# Tuning a nanobody against an acyl carrier protein

## The starting design

The starting design is a nanobody modelled against a bacterial acyl carrier protein associated with serine palmitoyltransferase.

Target sequence: MHEYQIILQALNEILQPFVTRGQAVNEDTDLVADLGLDSLKVMKILESVEDRFDISIPLNVLPDVRTVKDFALQIQKLNEDG

Starting nanobody: QVQLQESGGGLVQAGGSLRLSCAASGTFDAIFYAGWYRQAPGKERELVASIRGFHRINYADSVKGRFTISRDNAKNTVYLQMNSLKPEDTAVYYCAVEVLEVGGRIGIYAYWGQGTQVTVSS

Residues are numbered sequentially along each chain, without antibody numbering conventions. All structures and binding changes here are computational predictions, unconfirmed by measurement.

The nanobody sits on a largely helical surface. CDR1 reaches target S39, M43, L46 and L59. CDR2 meets the acidic target residues E47, E50 and D51, while CDR3 covers hydrophobic ones, including V32, V42, M43 and L59. Each round mutates the best nanobody so far, called the parent sequence, and is compared with it.

## Round 1: R52G and I106L

Q: R52 in CDR2 forms a salt bridge with target E50 and hydrogen-bonds to the target I57 backbone. I106 in CDR3 rests against target V42. What happens with glycine and leucine in their places?

A: The mutant scores below the parent sequence and is dropped. Its placement is too uncertain to describe contacts. Glycine cannot make arginine's side-chain bonds, but either mutation could be responsible.

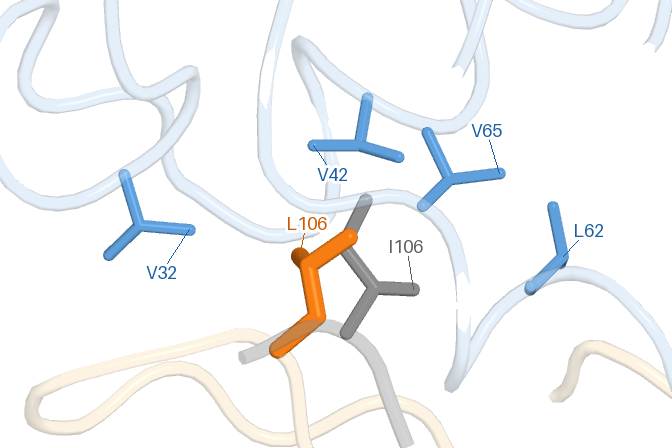
I106L is shown near target V32, V42, L62 and V65, with the old side chain gray, the new one orange and target residues blue. In every panel, a dashed line is a polar contact in that particular model; the discussion ignores those that don't recur across predictions.

## Round 2: I108Y

Q: I108 in CDR3 lies against target L59. How does a larger, aromatic tyrosine fare?

A: Computed binding is about the same, so isoleucine stays. Y108 touches target L59 and N60, and binder D29 and V102 gain hydrogen bonds to target S39. The ring apparently fits, but extra contacts need not bring a benefit.

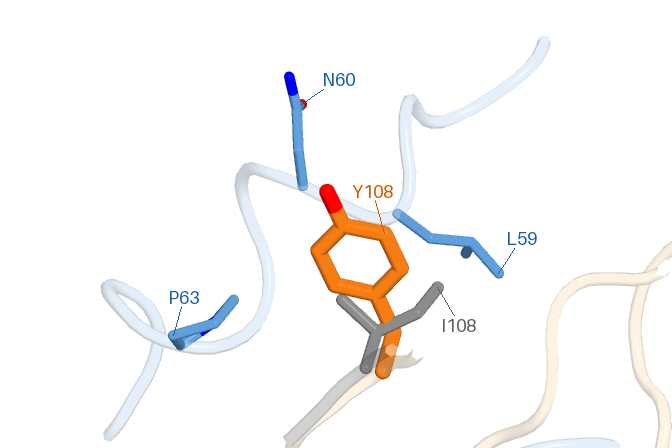
I108Y is shown with target L59, N60 and P63.

## Round 3: R105I

Q: R105 in CDR3 only grazes target V32 and P63. What does a hydrophobic isoleucine do here?

A: The two designs score alike, and the mutation is not kept. I105 settles against target P63 and R66. This position probably contributes little with either side chain.

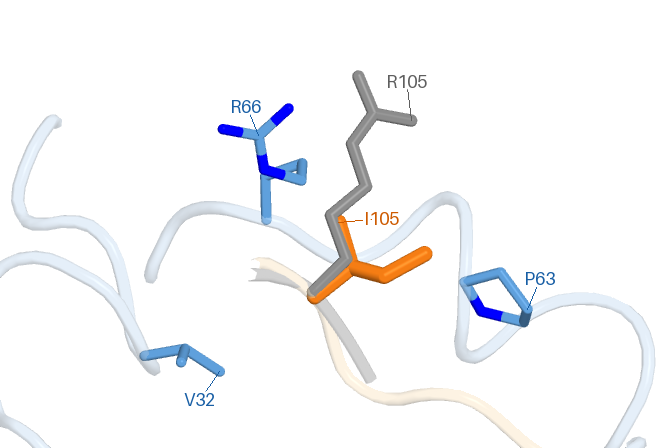
R105I is shown with target V32, P63 and R66.

## Round 4: R56N

Q: R56 in CDR2 lies against target E50, forms a salt bridge with it and hydrogen-bonds to the target I55 backbone. What follows from a short, neutral asparagine?

A: Predicted binding hardly moves, and the parent sequence stands. N56 makes no lasting contact with the target, which suggests that arginine's bonds here bring little net gain. Exposed salt bridges must compete with water.

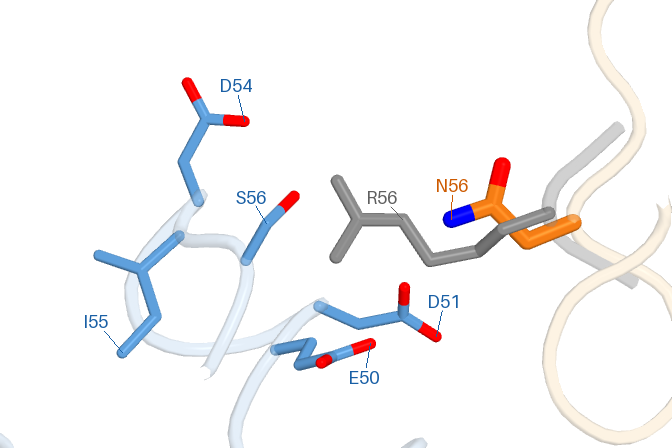
R56N is shown with target E50, D51, D54, I55 and S56.

## Round 5: R52L and I108E

Q: Binder R52 bonds to target E50 and the I57 backbone, and binder I108 touches target L59. What if they become leucine and glutamate?

A: Computed binding goes down sharply, and both mutations are discarded. No reliable binding arrangement emerges. Removing a salt bridge and putting a charge beside a leucine could each be costly, and this round cannot separate them.

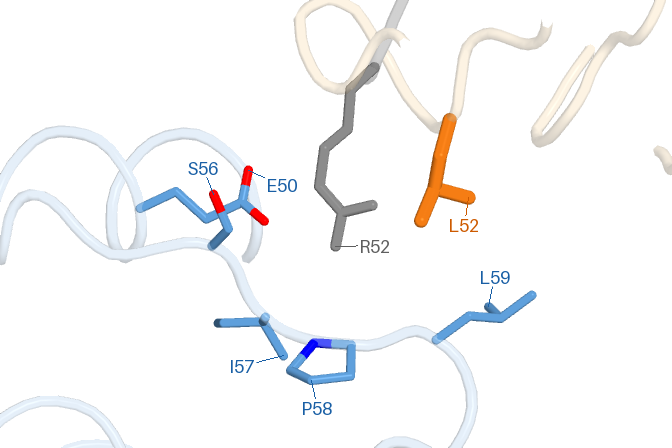
R52L is shown with target E50, S56, I57, P58 and L59.

## Round 6: I31L

Q: I31 in CDR1 only brushes target M43. Does its isomer, leucine, change anything?

A: The mutant is level with the parent sequence in silico and is set aside. L31 is just as marginal a contact, so the swap probably matters little. Binder R56 loses its hydrogen bond to the target I55 backbone at no evident cost.

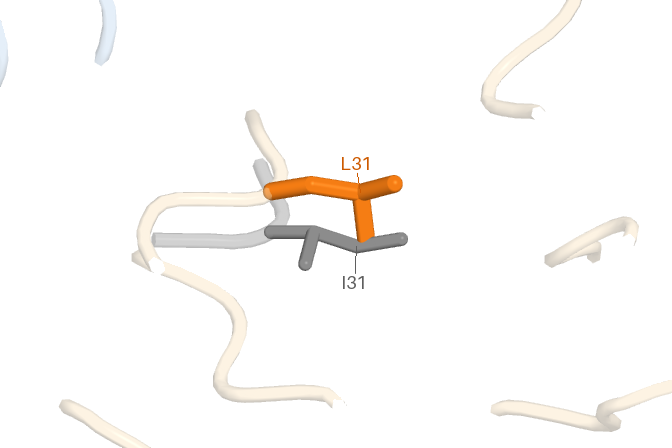
I31L is shown with no target residue close enough to be drawn.

## Round 7: R52Y

Q: What happens when the only mutation is tyrosine for R52, the binder's link to target E50 and the I57 backbone?

A: It underperforms in silico, so arginine remains. The model cannot place this nanobody with confidence. Tyrosine can donate a hydrogen bond but has no positive charge, suggesting that the pairing with target E50 helps anchor this parent sequence.

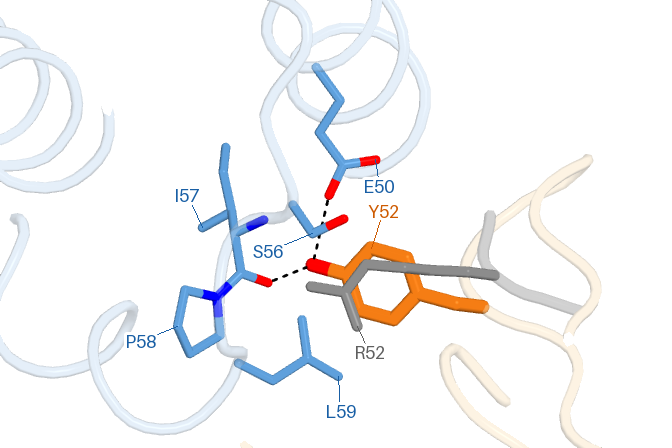
R52Y is shown with target E50, S56, I57, P58 and L59.

## Round 8: I108M

Q: Binder I108 contacts target L59. How does an unbranched methionine compare?

A: Computed binding goes up, and I108M joins the parent sequence. M108 touches both target L59 and L62, although binder V102 loses contact with target D38. A flexible hydrophobic chain may fit these leucines better than a branched chain or a rigid ring.

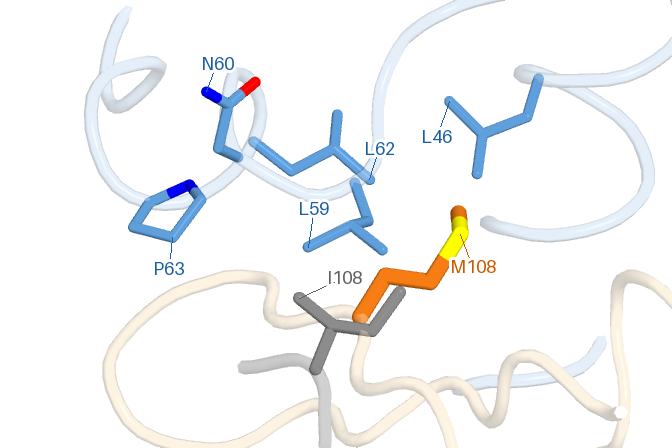
I108M is shown with target L46, L59, N60, L62 and P63.

## Round 9: G104E

Q: G104 in CDR3 has only a glancing contact with target V32. What comes of introducing glutamate?

A: The mutant scores above the parent sequence, and G104E is carried forward. E104 still only skims target V32, so its own contacts do not explain the gain. Elsewhere, binder F32, R52 and F54 gain contacts with target E47, S56 and K44, respectively. Replacing flexible glycine might steady the loop.

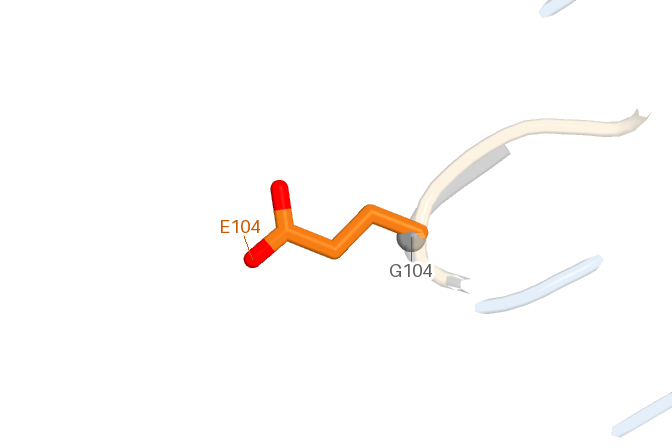
G104E is shown with no target residue close enough to be drawn.

## Round 10: R52A and F54L

Q: In CDR2, R52 touches target S56 and bonds to E50 and the I57 backbone. F54 covers target M43, K44 and E47. What do the smaller alanine and leucine do?

A: This pair scores far below the parent sequence and is rejected. A52 only grazes target E47 and E50. L54 keeps a backbone hydrogen bond to target E47, but its side chain rests only on M43. The missing salt bridge and reduced coverage may both contribute.

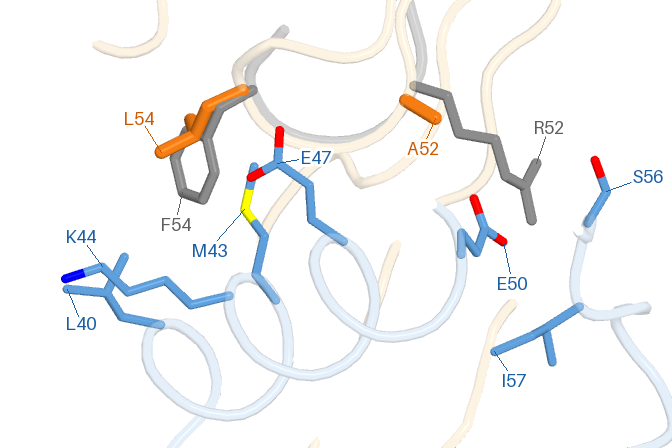
F54L and R52A are shown with target L40, M43, K44, E47, E50, S56 and I57.

## Round 11: A30I and F32Y

Q: In CDR1, A30 just reaches target M43, while F32 lies against target M43, L46, E47 and E50. What is the effect of isoleucine and tyrosine?

A: Together they outperform the parent sequence in silico, and both are kept. I30 presses against target S39 and M43. Y32 retains contact with target M43, L46 and E50, and hydrogen-bonds to E50 and the E47 backbone. Tyrosine seems suited to this boundary between hydrophobic and acidic surfaces, though neither mutation can take the credit alone.

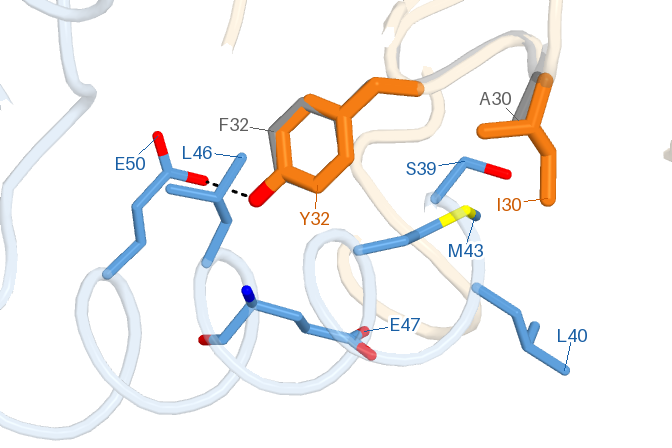
F32Y and A30I are shown with target S39, L40, M43, L46, E47 and E50.

## Round 12: L100N

Q: L100 in CDR3 nestles against target V42, M43 and L46. How does asparagine, similar in size but polar, fare?

A: Computed binding goes down steeply, so leucine stays. N100 touches target S39 and hydrogen-bonds to its backbone, but leaves the hydrophobic patch. Binder R56 also loses its salt bridge with target E50. The new hydrogen bond is probably a poor substitute for leucine's close nonpolar fit.

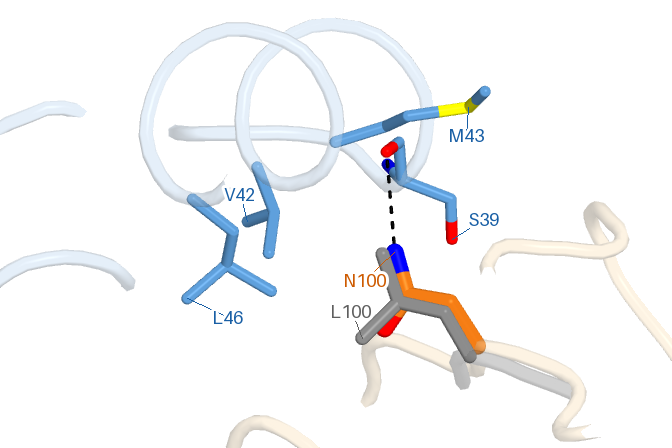
L100N is shown with target S39, V42, M43 and L46.

## Round 13: G53S and I106V

Q: G53 in CDR2 skims target M43 and E47, and I106 in CDR3 contacts target V32, V42 and L62. What happens with serine and valine?

A: The mutant underperforms in silico and is not kept. S53 hydrogen-bonds to target E47, but binder H55 loses its backbone bond to that residue. The shorter V106 no longer reaches target V32. Either loss could account for the decline.

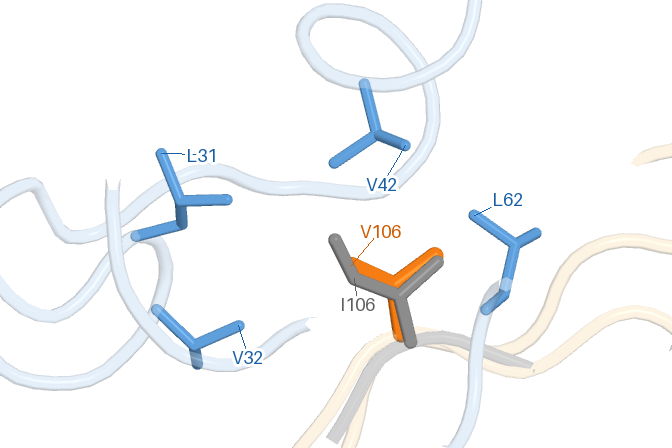
I106V is shown with target L31, V32, V42 and L62.

## Round 14: M108I

Q: Binder M108 touches target L59 and L62. What does restoring isoleucine do in the current parent sequence?

A: The reversion scores below it, so methionine is retained. I108 now touches the same leucines, so reaching target L62 cannot alone explain methionine's advantage. Binder F54 and I106 lose contact with target K44 and V32, respectively, while H55 and R56 gain hydrogen bonds. The difference may lie in how well the side chain fits.

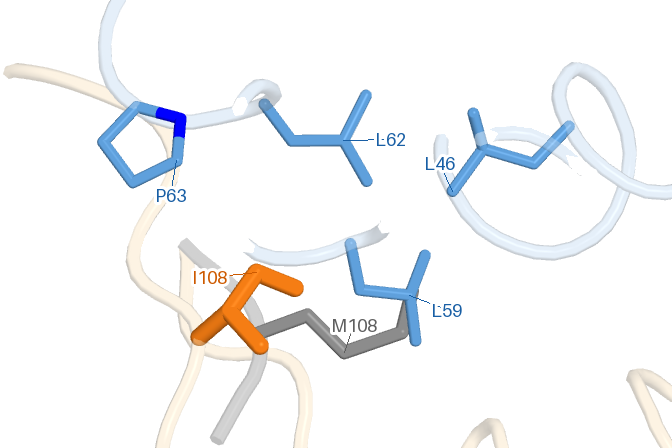
M108I is shown with target L46, L59, L62 and P63.

## Round 15: L100Y

Q: What if binder L100, set against target V42, M43 and L46, becomes tyrosine?

A: The mutant scores far below the parent sequence and is discarded. Y100 touches target S39, V42 and M43 and hydrogen-bonds to the S39 and M43 backbones, but misses L46. Like asparagine, it trades that hydrophobic contact for polar bonding, suggesting that the site prefers a compact, nonpolar side chain.

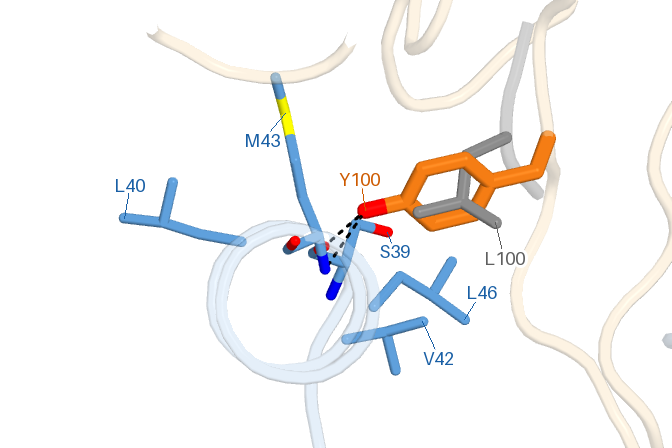
L100Y is shown with target S39, L40, V42, M43 and L46.

## Round 16: R52Y and E98F

Q: Binder R52 forms a salt bridge with target E50 and touches S56, while E98 in CDR3 lies against target L59. How do tyrosine and phenylalanine fare together?

A: Computed binding is roughly unchanged, and neither is adopted. Y52 only brushes target E50 and S56, and binder Y32 loses its hydrogen bonds to E47 and E50. Binder F98, Y32 and Y33 all meet target L59. That hydrophobic contact may offset the losses, or mutations kept since round 7 may make R52 less necessary.

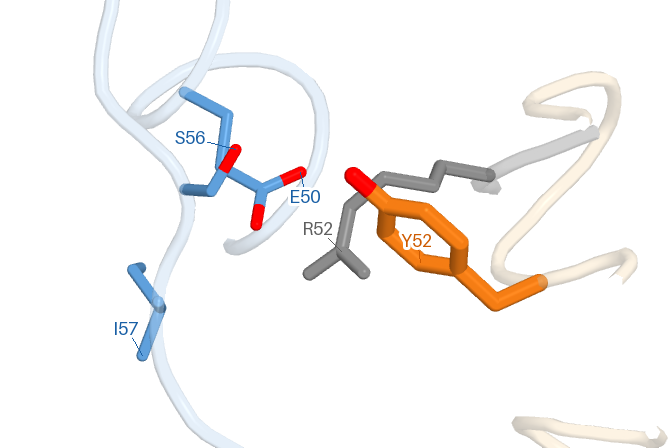
R52Y is shown with target E50, S56 and I57.

## Round 17: R56L

Q: Binder R56 now lies along target E47, E50 and D51, forming salt bridges with the latter two and a hydrogen bond to the I55 backbone. What does leucine do here?

A: Computed binding goes up, and R56L is kept. L56 rests on the same acidic residues without those bonds. Binder Y32 gains side-chain contact with target E47, while F54 loses it. Given asparagine's neutral result, charge seems dispensable here, and leucine may help by covering the nonpolar stems of the acidic side chains.

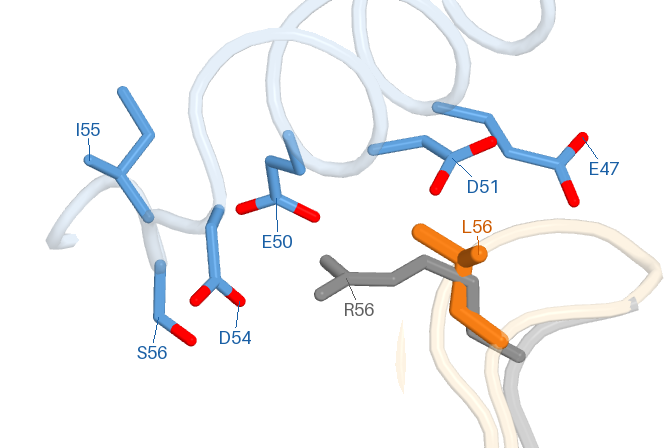
R56L is shown with target E47, E50, D51, D54, I55 and S56.

## The final design

The best design carries A30I, F32Y, R56L, G104E and M at position 108 (I108M). It scores far above the start, with a confidently predicted interface.

Final nanobody: QVQLQESGGGLVQAGGSLRLSCAASGTFDIIYYAGWYRQAPGKERELVASIRGFHLINYADSVKGRFTISRDNAKNTVYLQMNSLKPEDTAVYYCAVEVLEVGERIGMYAYWGQGTQVTVSS

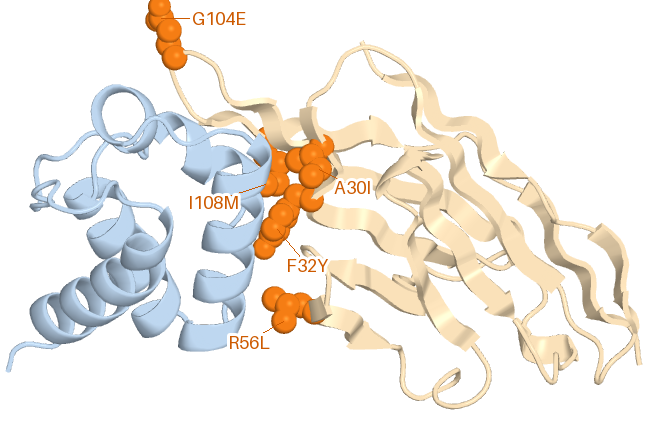
The final complex shows the target in pale blue and the binder in pale orange, with side chains that differ from the start as orange spheres.

## What this target wants

The predictions favor close hydrophobic contact with target V42, M43 and L46, centered on binder L100. Methionine is preferred at binder position 108, beside target L59 and L62, and I106 spans target V32, V42 and L62. In CDR1, I30 and Y32 are favored as a pair, covering target M43 and hydrogen-bonding to the acidic edge.

Along that edge, the predictions favor R52 paired with target E50, but leucine at binder position 56. Binder F54 covers target L40 and M43, and the backbones of F54 and H55 bond to target E47. Glutamate is preferred to glycine at binder position 104, for unclear reasons, while positions 31 and 105 tolerate the swaps tried.

The computed results argue against polar or bulky replacements for L100 and against removing R52 without compensation. Shrinking F54 or I106 also looks risky, though each was tested only alongside another mutation. Extra hydrogen bonds are not predicted to help when they come at the expense of hydrophobic fit.